Student: A phenylalanine on the target's first helix has several binder side chains gathered around it. What are these two proteins?

Tutor: The target is a putative lactose-specific phosphotransferase enzyme IIA component from Olsenella, possibly just one domain, and its partner is an 84-residue minibinder. Every structure and outcome here is computed, and none has been checked by experiment.

Student: The target sequence is: MDEESVQTSFEIIAMSGEARSKAYEALGSAKEGDFEVASSLLGEAQSALDKAHNIQTSLITRAARGESMTLDILLVHSQDHLMTSILALELIQELMELYRLRAEDRKETA

The starting binder is: MTKRELAKRLAEKALRYAKRKGDTELEKVAKSIIIVLDGDFEVIEDFDEEEKKYIELLKKFSLDELFDTVVVIFVSNPEIWDEV

Co-folded model of the target and the binder:
């Protein structure tokens, strides 16, 4: 195993997990009608995800320059965490919008 | 056997394999996973800077993420299954 690859993989997994956890908290707040809190938590989630994505971009840039790097299964596994967290945030944003629209509709009919 | 106990047994097997093969990086990874699974941080002064970095990152992992990491180690090093 290579130290840089292990550290990179662990960083991606940890930051992706943080982003996903924060996004689910945001969804929970939106369900309760706390849309300002939900938006703030989603912003924190996006910030963590951006950090993980920047790490991936750095790897791609190094590869494009012809730099040798070890591609191991742990690094590949970390990409699964990044990609699934990206999808989760996108879906949660859509769900939050649905809850926001539902809340606006209930106010208009009350 | 709990998922945490199983993960620890597998990580210990990976640690013995790493020591036997002289794979110092795998040794640090396996040791760091075991420390996080045990939650025993009272001996942290015995760890080098790399192990401390791994422990800090791994502490953010869920149990499922720790277990998956151990599985990935075994997939990457299938000879670990034969380690006594």
């Amino acid at each position: 195993m290579d130290e840089e690859s292990v550290q990179t993989s662990f960083e991606i997994i940890a930051m992706s997990g943080e982003a996903r956890s924060k996004a689910y908290e945001a969804l929970g707040s939106a369900k309760e009608g706390d849309f300002e809190v939900a938006s703030s938590l989603l912003g924190e989630a996006q910030s963590a995800l951006d950090k993980a994505h920047n790490i991936q971009t750095s790897l791609i840039t190094r590869a494009a320059r012809g730099e040798s790097m070890t591609l191991d299964i742990l690094l590949v596994h970390s990409q699964d965490h990044l990609m699934t967290s990206i999808l989760a945030l996108e879906l949660i944003q859509e769900l939050m919008e649905l809850y926001r629209l539902r809340a606006e509709d209930r106010k208009e009919t009350a | 056997m709990t998922k945490r106990e199983l993960a620890k047994r597998l990580a210990e097997k990976a640690l013995r394999y790493a020591k036997r093969k002289g794979d110092t990086e795998l040794e640090k990874v396996a040791k760091s996973i075991i420390i996080v699974l045990d939650g025993d941080f009272e001996v942290i002064e015995d760890f080098d800077e790399e192990e401390k970095k791994y422990i800090e990152l791994l502490k953010k992992f869920s149990l499922d993420e720790l277990f998956d990491t151990v599985v990935v180690i075994f997939v990457s090093n299938p000879e670990i299954w034969d380690e006594v």

Each design alters the best binder so far, the parent sequence. With E50R, how would the binder fare against its parent?

Tutor: It is predicted to be on par, so the parent sequence stays. Glu50, on the binder's fourth helix, lies against the target's Glu3, pairing two negative charges. Arginine turns that into a salt bridge and hydrogen-bonds to the target's Gln7, while binder Asp23 gains a hydrogen bond to the target's Met1 backbone. These attractive contacts leave the tie unexplained.

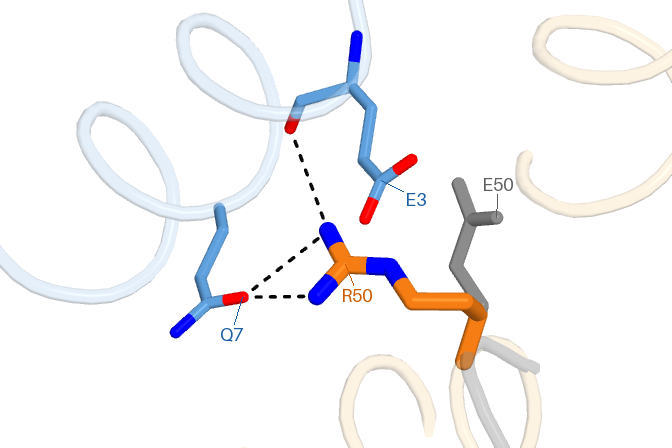
E50R beside target Glu3 and Gln7, with the old side chain gray, the new one orange and the target's residues blue. Throughout, dashed lines are the polar contacts of just the one model drawn; the text goes by what most predictions agree on, which may be fewer bonds.

Student: Could V72A cost the binder some grip?

Tutor: Yes, the predicted grip loosens, so valine stays. From the binder's fifth helix, Val72 rests on the target's Ile73, Leu74 and His77. Alanine no longer reaches His77. New contacts from binder Asp23 to target Met1 and binder Val75 to target Ile73 apparently don't compensate.

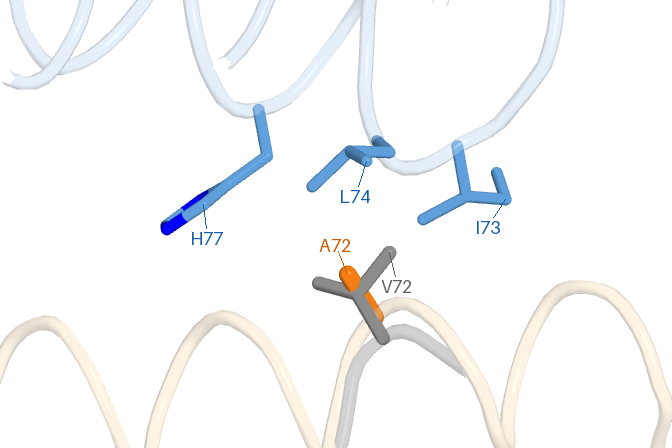
V72A with target Ile73, Leu74 and His77.

Student: What outcome would you anticipate for V29F?

Tutor: A steep decline in predicted binding. Val29, on the binder's second helix, nestles against the target's Met1 and Val6. With phenylalanine, no reliable bound arrangement emerges. The ring may be too bulky for this spot, and the replacement is dropped.

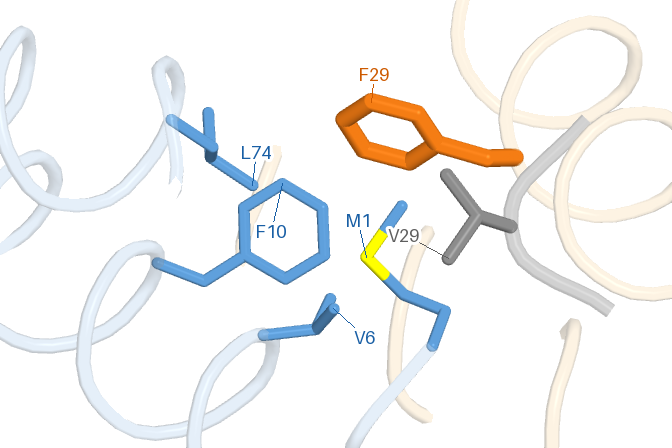
V29F with target Met1, Val6, Phe10 and Leu74.

Student: Does Y54W weaken or strengthen the grip?

Tutor: It weakens it in the prediction, so tyrosine remains. Tyr54, on the binder's fourth helix, lies across the target's Val6, Gln7 and Phe10, that central phenylalanine. With tryptophan the binder's placement becomes uncertain, suggesting that aromatic character alone is not enough.

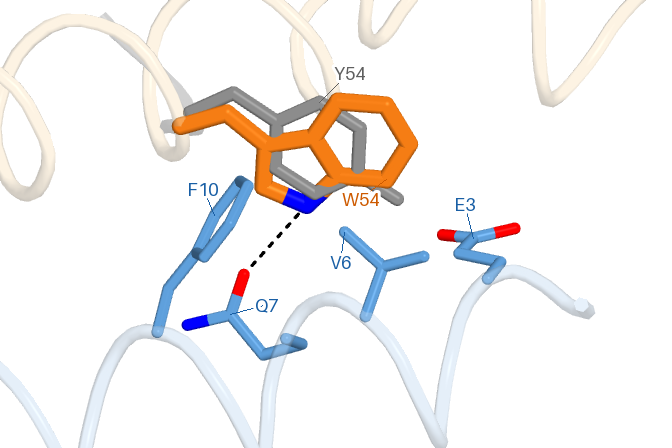
Y54W with target Glu3, Val6, Gln7 and Phe10.

Student: If E65D were made, would binding suffer?

Tutor: No, predicted binding improves, and this becomes the parent sequence. Glu65, on the binder's fifth helix, touches the target's Ile13 and His81 and forms a salt bridge with its Arg20. Aspartate retains only the His81 contact, so the contacts don't explain the gain. Perhaps a shorter, less flexible acid sits more comfortably here.

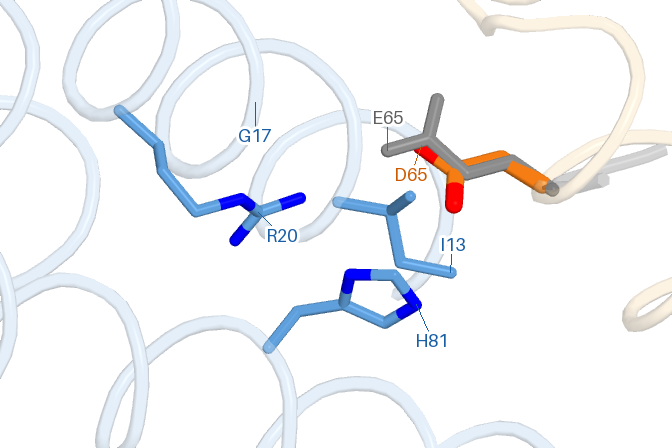
E65D with target Ile13, Arg20 and His81.

Student: How would a binder carrying F61M compare with this new parent?

Tutor: It is predicted to do worse, and is set aside. Phe61 reaches from a binder loop onto the target's Phe10, Ile13 and Ala14. Methionine is also hydrophobic, but loses Ala14. A flat, rigid ring probably covers this nonpolar patch better than a flexible chain.

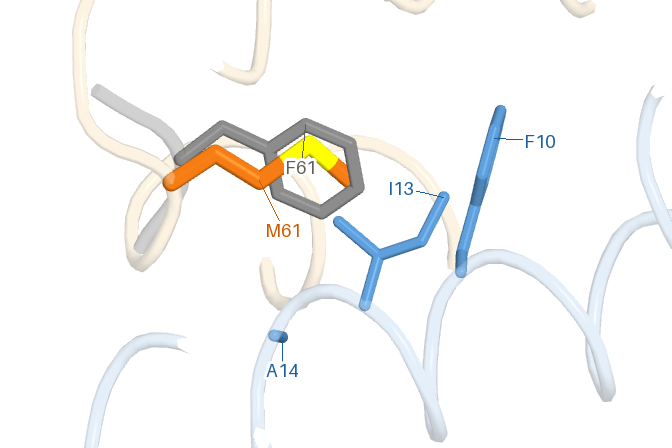
F61M with target Phe10, Ile13 and Ala14.

Student: Could Y54I loosen the binder's hold?

Tutor: Yes, the modelled hold loosens sharply, so the parent stands. Tyrosine's contacts with target Val6, Gln7 and Phe10 give way to a complex too uncertain to interpret. Isoleucine is short and branches near the backbone, so it probably cannot span the same surface.

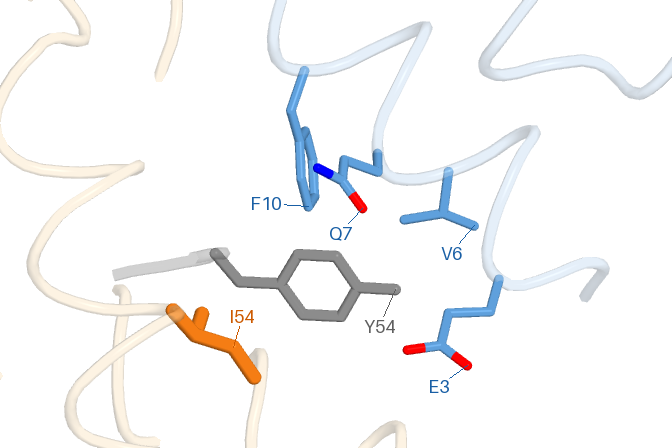
Y54I with target Glu3, Val6, Gln7 and Phe10.

Student: What would you expect from Y54M?

Tutor: A large drop in predicted binding, so it isn't kept. Methionine still meets the target's Phe10 but gives up Val6 and Gln7. Length and hydrophobicity seem a poor substitute for the breadth of tyrosine's ring.

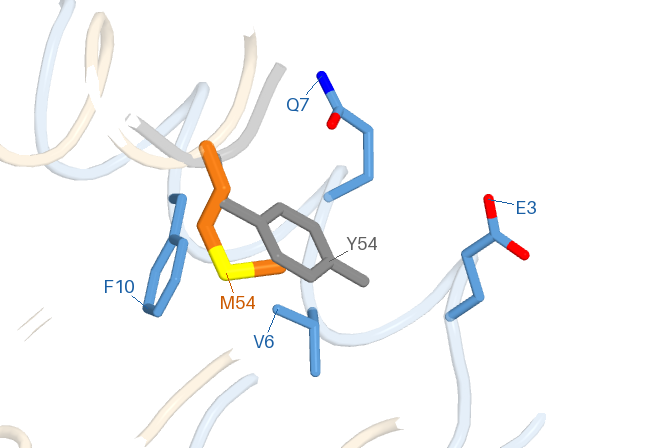
Y54M with target Glu3, Val6, Gln7 and Phe10.

Student: Is the grip stronger or weaker with F61Y?

Tutor: Much weaker, by prediction, so phenylalanine stays. The binder no longer settles convincingly on the target, although only a hydroxyl is added. Phe61 faces the target's nonpolar Phe10, Ile13 and Ala14, where that hydroxyl may lack room or a hydrogen-bonding partner.

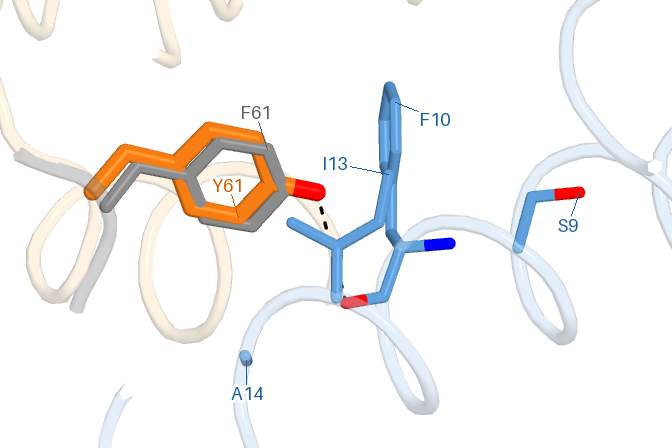
F61Y with target Ser9, Phe10, Ile13 and Ala14.

Student: Would binding suffer with E50P and S76F together?

Tutor: Yes, predicted binding suffers badly, and neither is kept. Pro50 still touches the target's Glu3, now without charge repulsion. On the binder's fifth helix, Ser76 only grazes target Ile73, whereas Phe76 rests against it. Binder Val29 gains target Phe10, but binder Thr69 loses it, and binder Val72 loses target Leu74. Proline may disturb its helix, or the new ring may shift the fit; this design cannot separate them.

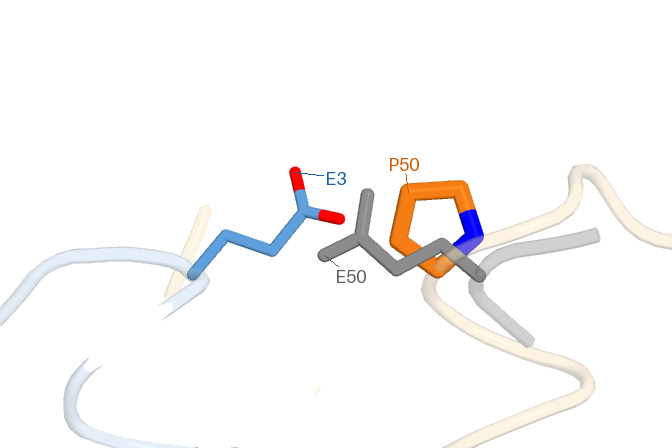
E50P with target Glu3.

Student: How would Y54Q fare relative to the parent sequence?

Tutor: Worse, the prediction says, so tyrosine is retained. Like methionine, glutamine keeps target Phe10 and loses Val6 and Gln7. The contacts don't show why its penalty is milder, but every alternative tried points to tyrosine's particular size and shape suiting this surface.

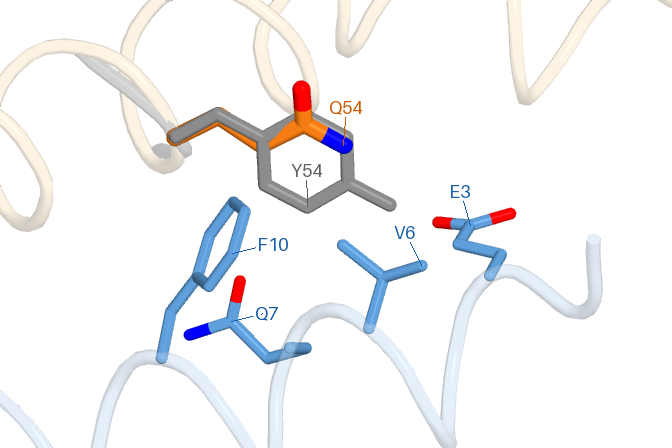
Y54Q with target Glu3, Val6, Gln7 and Phe10.

Student: Could E25T with N77Y cost the binder some grip?

Tutor: No, the predicted grip tightens, and both enter the parent sequence. Glu25, on the binder's second helix, touches the target's Met1, Asp2 and Glu3, putting an acid beside acids. Threonine keeps Met1 and Glu3 without that charge. In a binder loop, Asn77 has no lasting target contact, while Tyr77 lies against Met1 and hydrogen-bonds to its backbone. Binder Tyr54 loses target Gln7. Less repulsion and the new anchor could each help, but neither is tested alone.

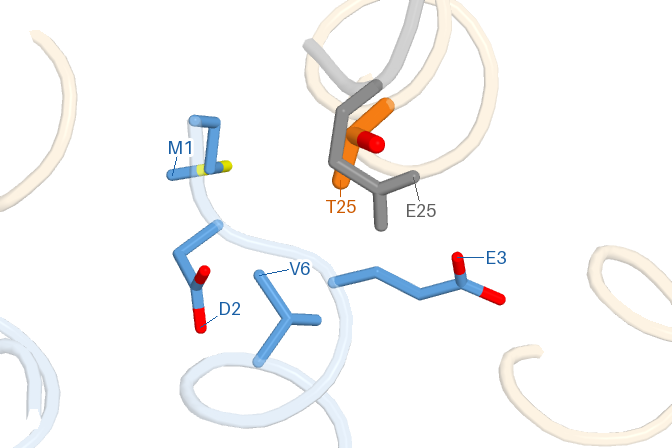
E25T with target Met1, Asp2, Glu3 and Val6.

Student: What would you anticipate from V72A in this parent?

Tutor: A predicted decline, so valine stays. As before, alanine keeps the target's Ile73 and Leu74 but loses His77. Binder Asp68 now touches His77, yet that seems not to replace valine's nonpolar bulk.

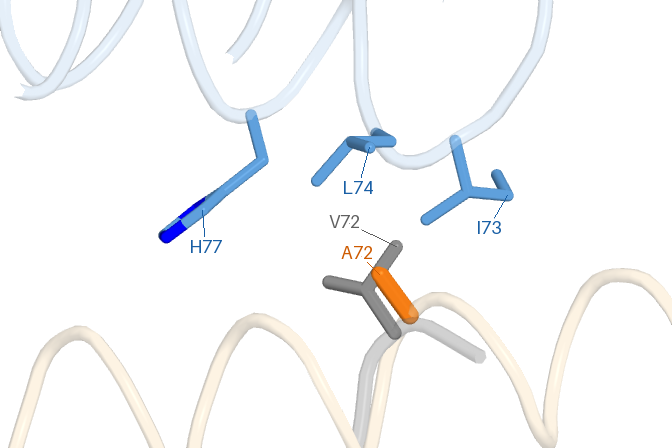
V72A with target Ile73, Leu74 and His77.

Student: Does V29R strengthen or weaken the hold?

Tutor: It greatly weakens the predicted hold and is discarded. In this parent, binder Val29 touches the target's Met1, Val6 and Phe10. Arginine would bring a long, charged chain into that greasy cluster, and no dependable complex results. Together with the phenylalanine design, this suggests a space suited to something compact.

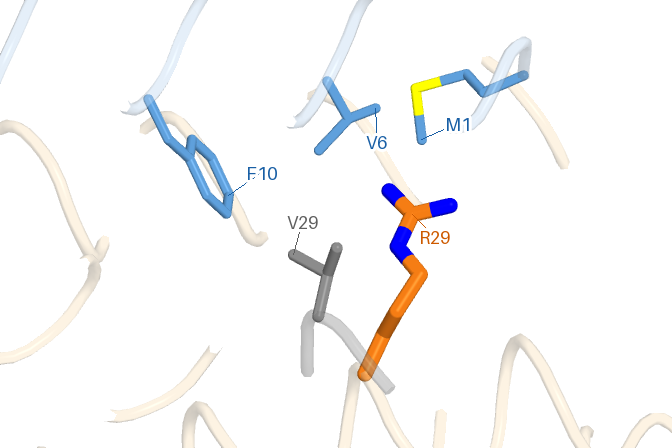
V29R with target Met1, Val6 and Phe10.

Student: If D65F were made, would binding suffer?

Tutor: Yes, predicted binding falls steeply, so aspartate stays. Both side chains touch the target's His81, so the contacts alone offer no explanation. With the target's Arg20 nearby, a short acid may suit this position better than either a longer acid or a large hydrophobic ring.

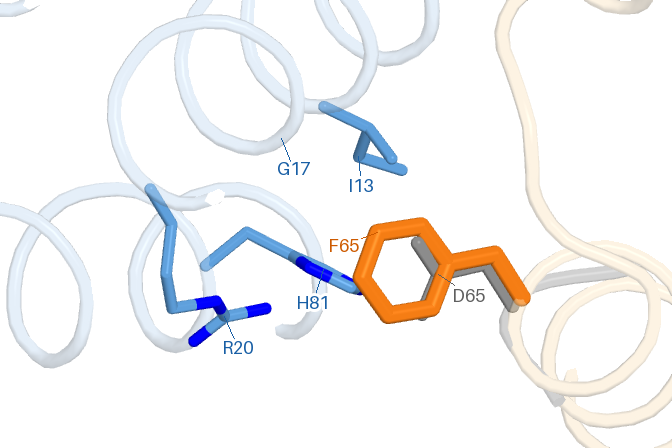
D65F with target Ile13, Arg20 and His81.

Student: How would the binder fare with D23E?

Tutor: About level with the parent in the prediction, so nothing changes. Asp23, in a binder loop, hydrogen-bonds to the target's Met1 backbone, while glutamate makes no persistent contact. Meanwhile binder Lys28 forms a salt bridge with target Glu3, and binder Tyr54 regains target Gln7. The lost bond may be dispensable, or offset by those gains.

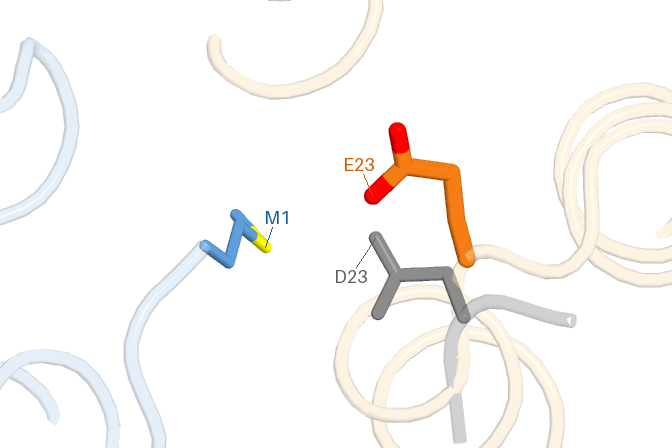
D23E with target Met1.

Student: Could E50R cost the present parent some grip?

Tutor: No, the predicted grip tightens, making this the new parent sequence. Arginine again replaces repulsion from the target's Glu3 with a salt bridge, and hydrogen-bonds to its Gln7. This time binder Lys28 also pairs with Glu3, binder Lys53 touches Gln7, and binder Tyr54 hydrogen-bonds to Glu3's backbone. The binder's Asp23, Leu26 and Val29 let go of target Met1.

This replacement only ties in the starting binder, so its value appears to depend on the changes made since. Perhaps removing the binder's Glu25 lets positive charges gather around Glu3, though no design isolates that effect.

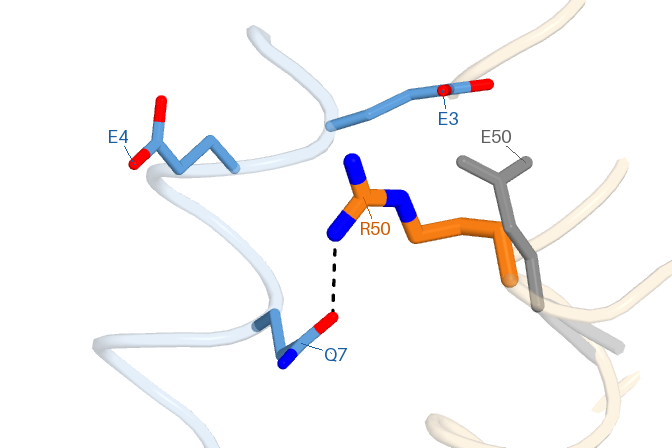
E50R with target Glu3, Glu4 and Gln7.

Student: What outcome would you expect for E79D?

Tutor: Essentially no change in predicted binding, so the parent stays. This position is on the binder's sixth helix, where neither acid has a sustained contact with the target.

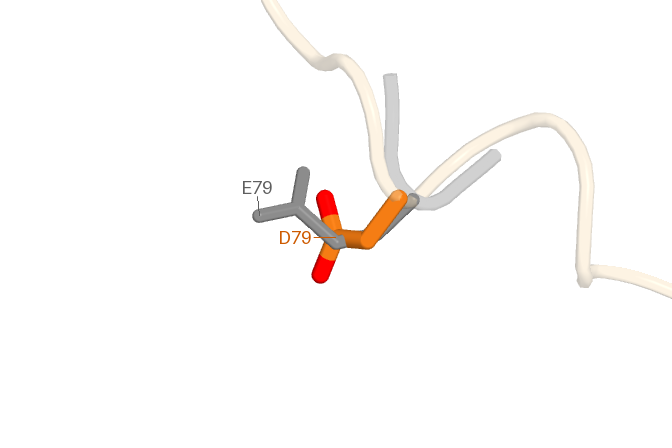
E79D, with no target residue close enough to be drawn.

Student: Does V75A weaken or strengthen the grip?

Tutor: Neither; the computed grip is about the same, and valine is kept. On the binder's fifth helix, both residues merely brush the target's Ile73. Trimming valine here probably sacrifices little packing, unlike the same change at binder Val72.

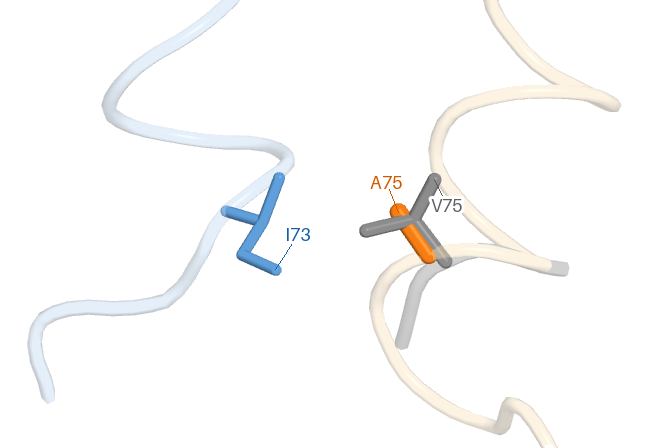
V75A with target Ile73.

Student: Which design is best overall?

Tutor: The one carrying E25T, E50R, E65D and N77Y. It is predicted to bind far better than the starting binder, with a confidently modelled interface.

Its sequence is: MTKRELAKRLAEKALRYAKRKGDTTLEKVAKSIIIVLDGDFEVIEDFDEREKKYIELLKKFSLDDLFDTVVVIFVSYPEIWDEV

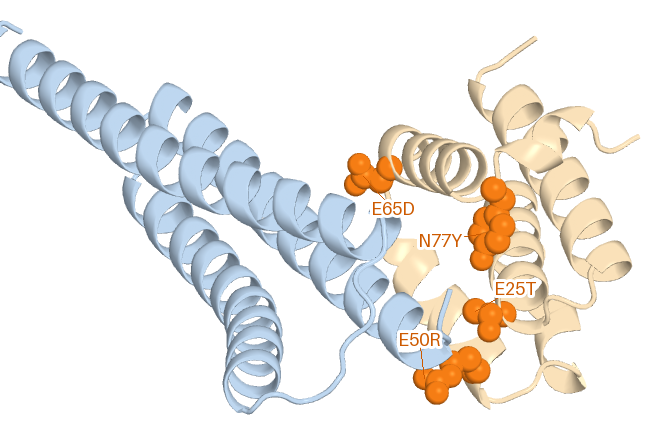
The whole final complex, with the target pale blue, the binder pale orange and side chains that differ from the start as orange spheres.

Student: So what does this target want from a binder?

Tutor: The predictions favor a closely fitted hydrophobic surface around the target's Phe10. On the binder, that means tyrosine at 54 across target Val6, Gln7 and Phe10, phenylalanine at 61 over target Phe10, Ile13 and Ala14, and a compact valine at 29 beside target Val6. Binder Leu57, Leu58 and Thr69 also touch Phe10, though they are never varied. Binder Val72 covers the target's Ile73, Leu74 and His77.

Near the target's acidic N-terminus, the predictions favor binder Arg50 facing Glu3, supported by binder Lys28, in a design that also has neutral Thr25 and has Tyr77 against target Met1. At binder position 65 they favor aspartate, although it has no steady contact in the final complex.

They argue against large side chains at binder position 29, any of the tested substitutes at 54 or 61, alanine at 72 and phenylalanine at 65. The small changes tried at binder positions 23, 75 and 79 make little predicted difference.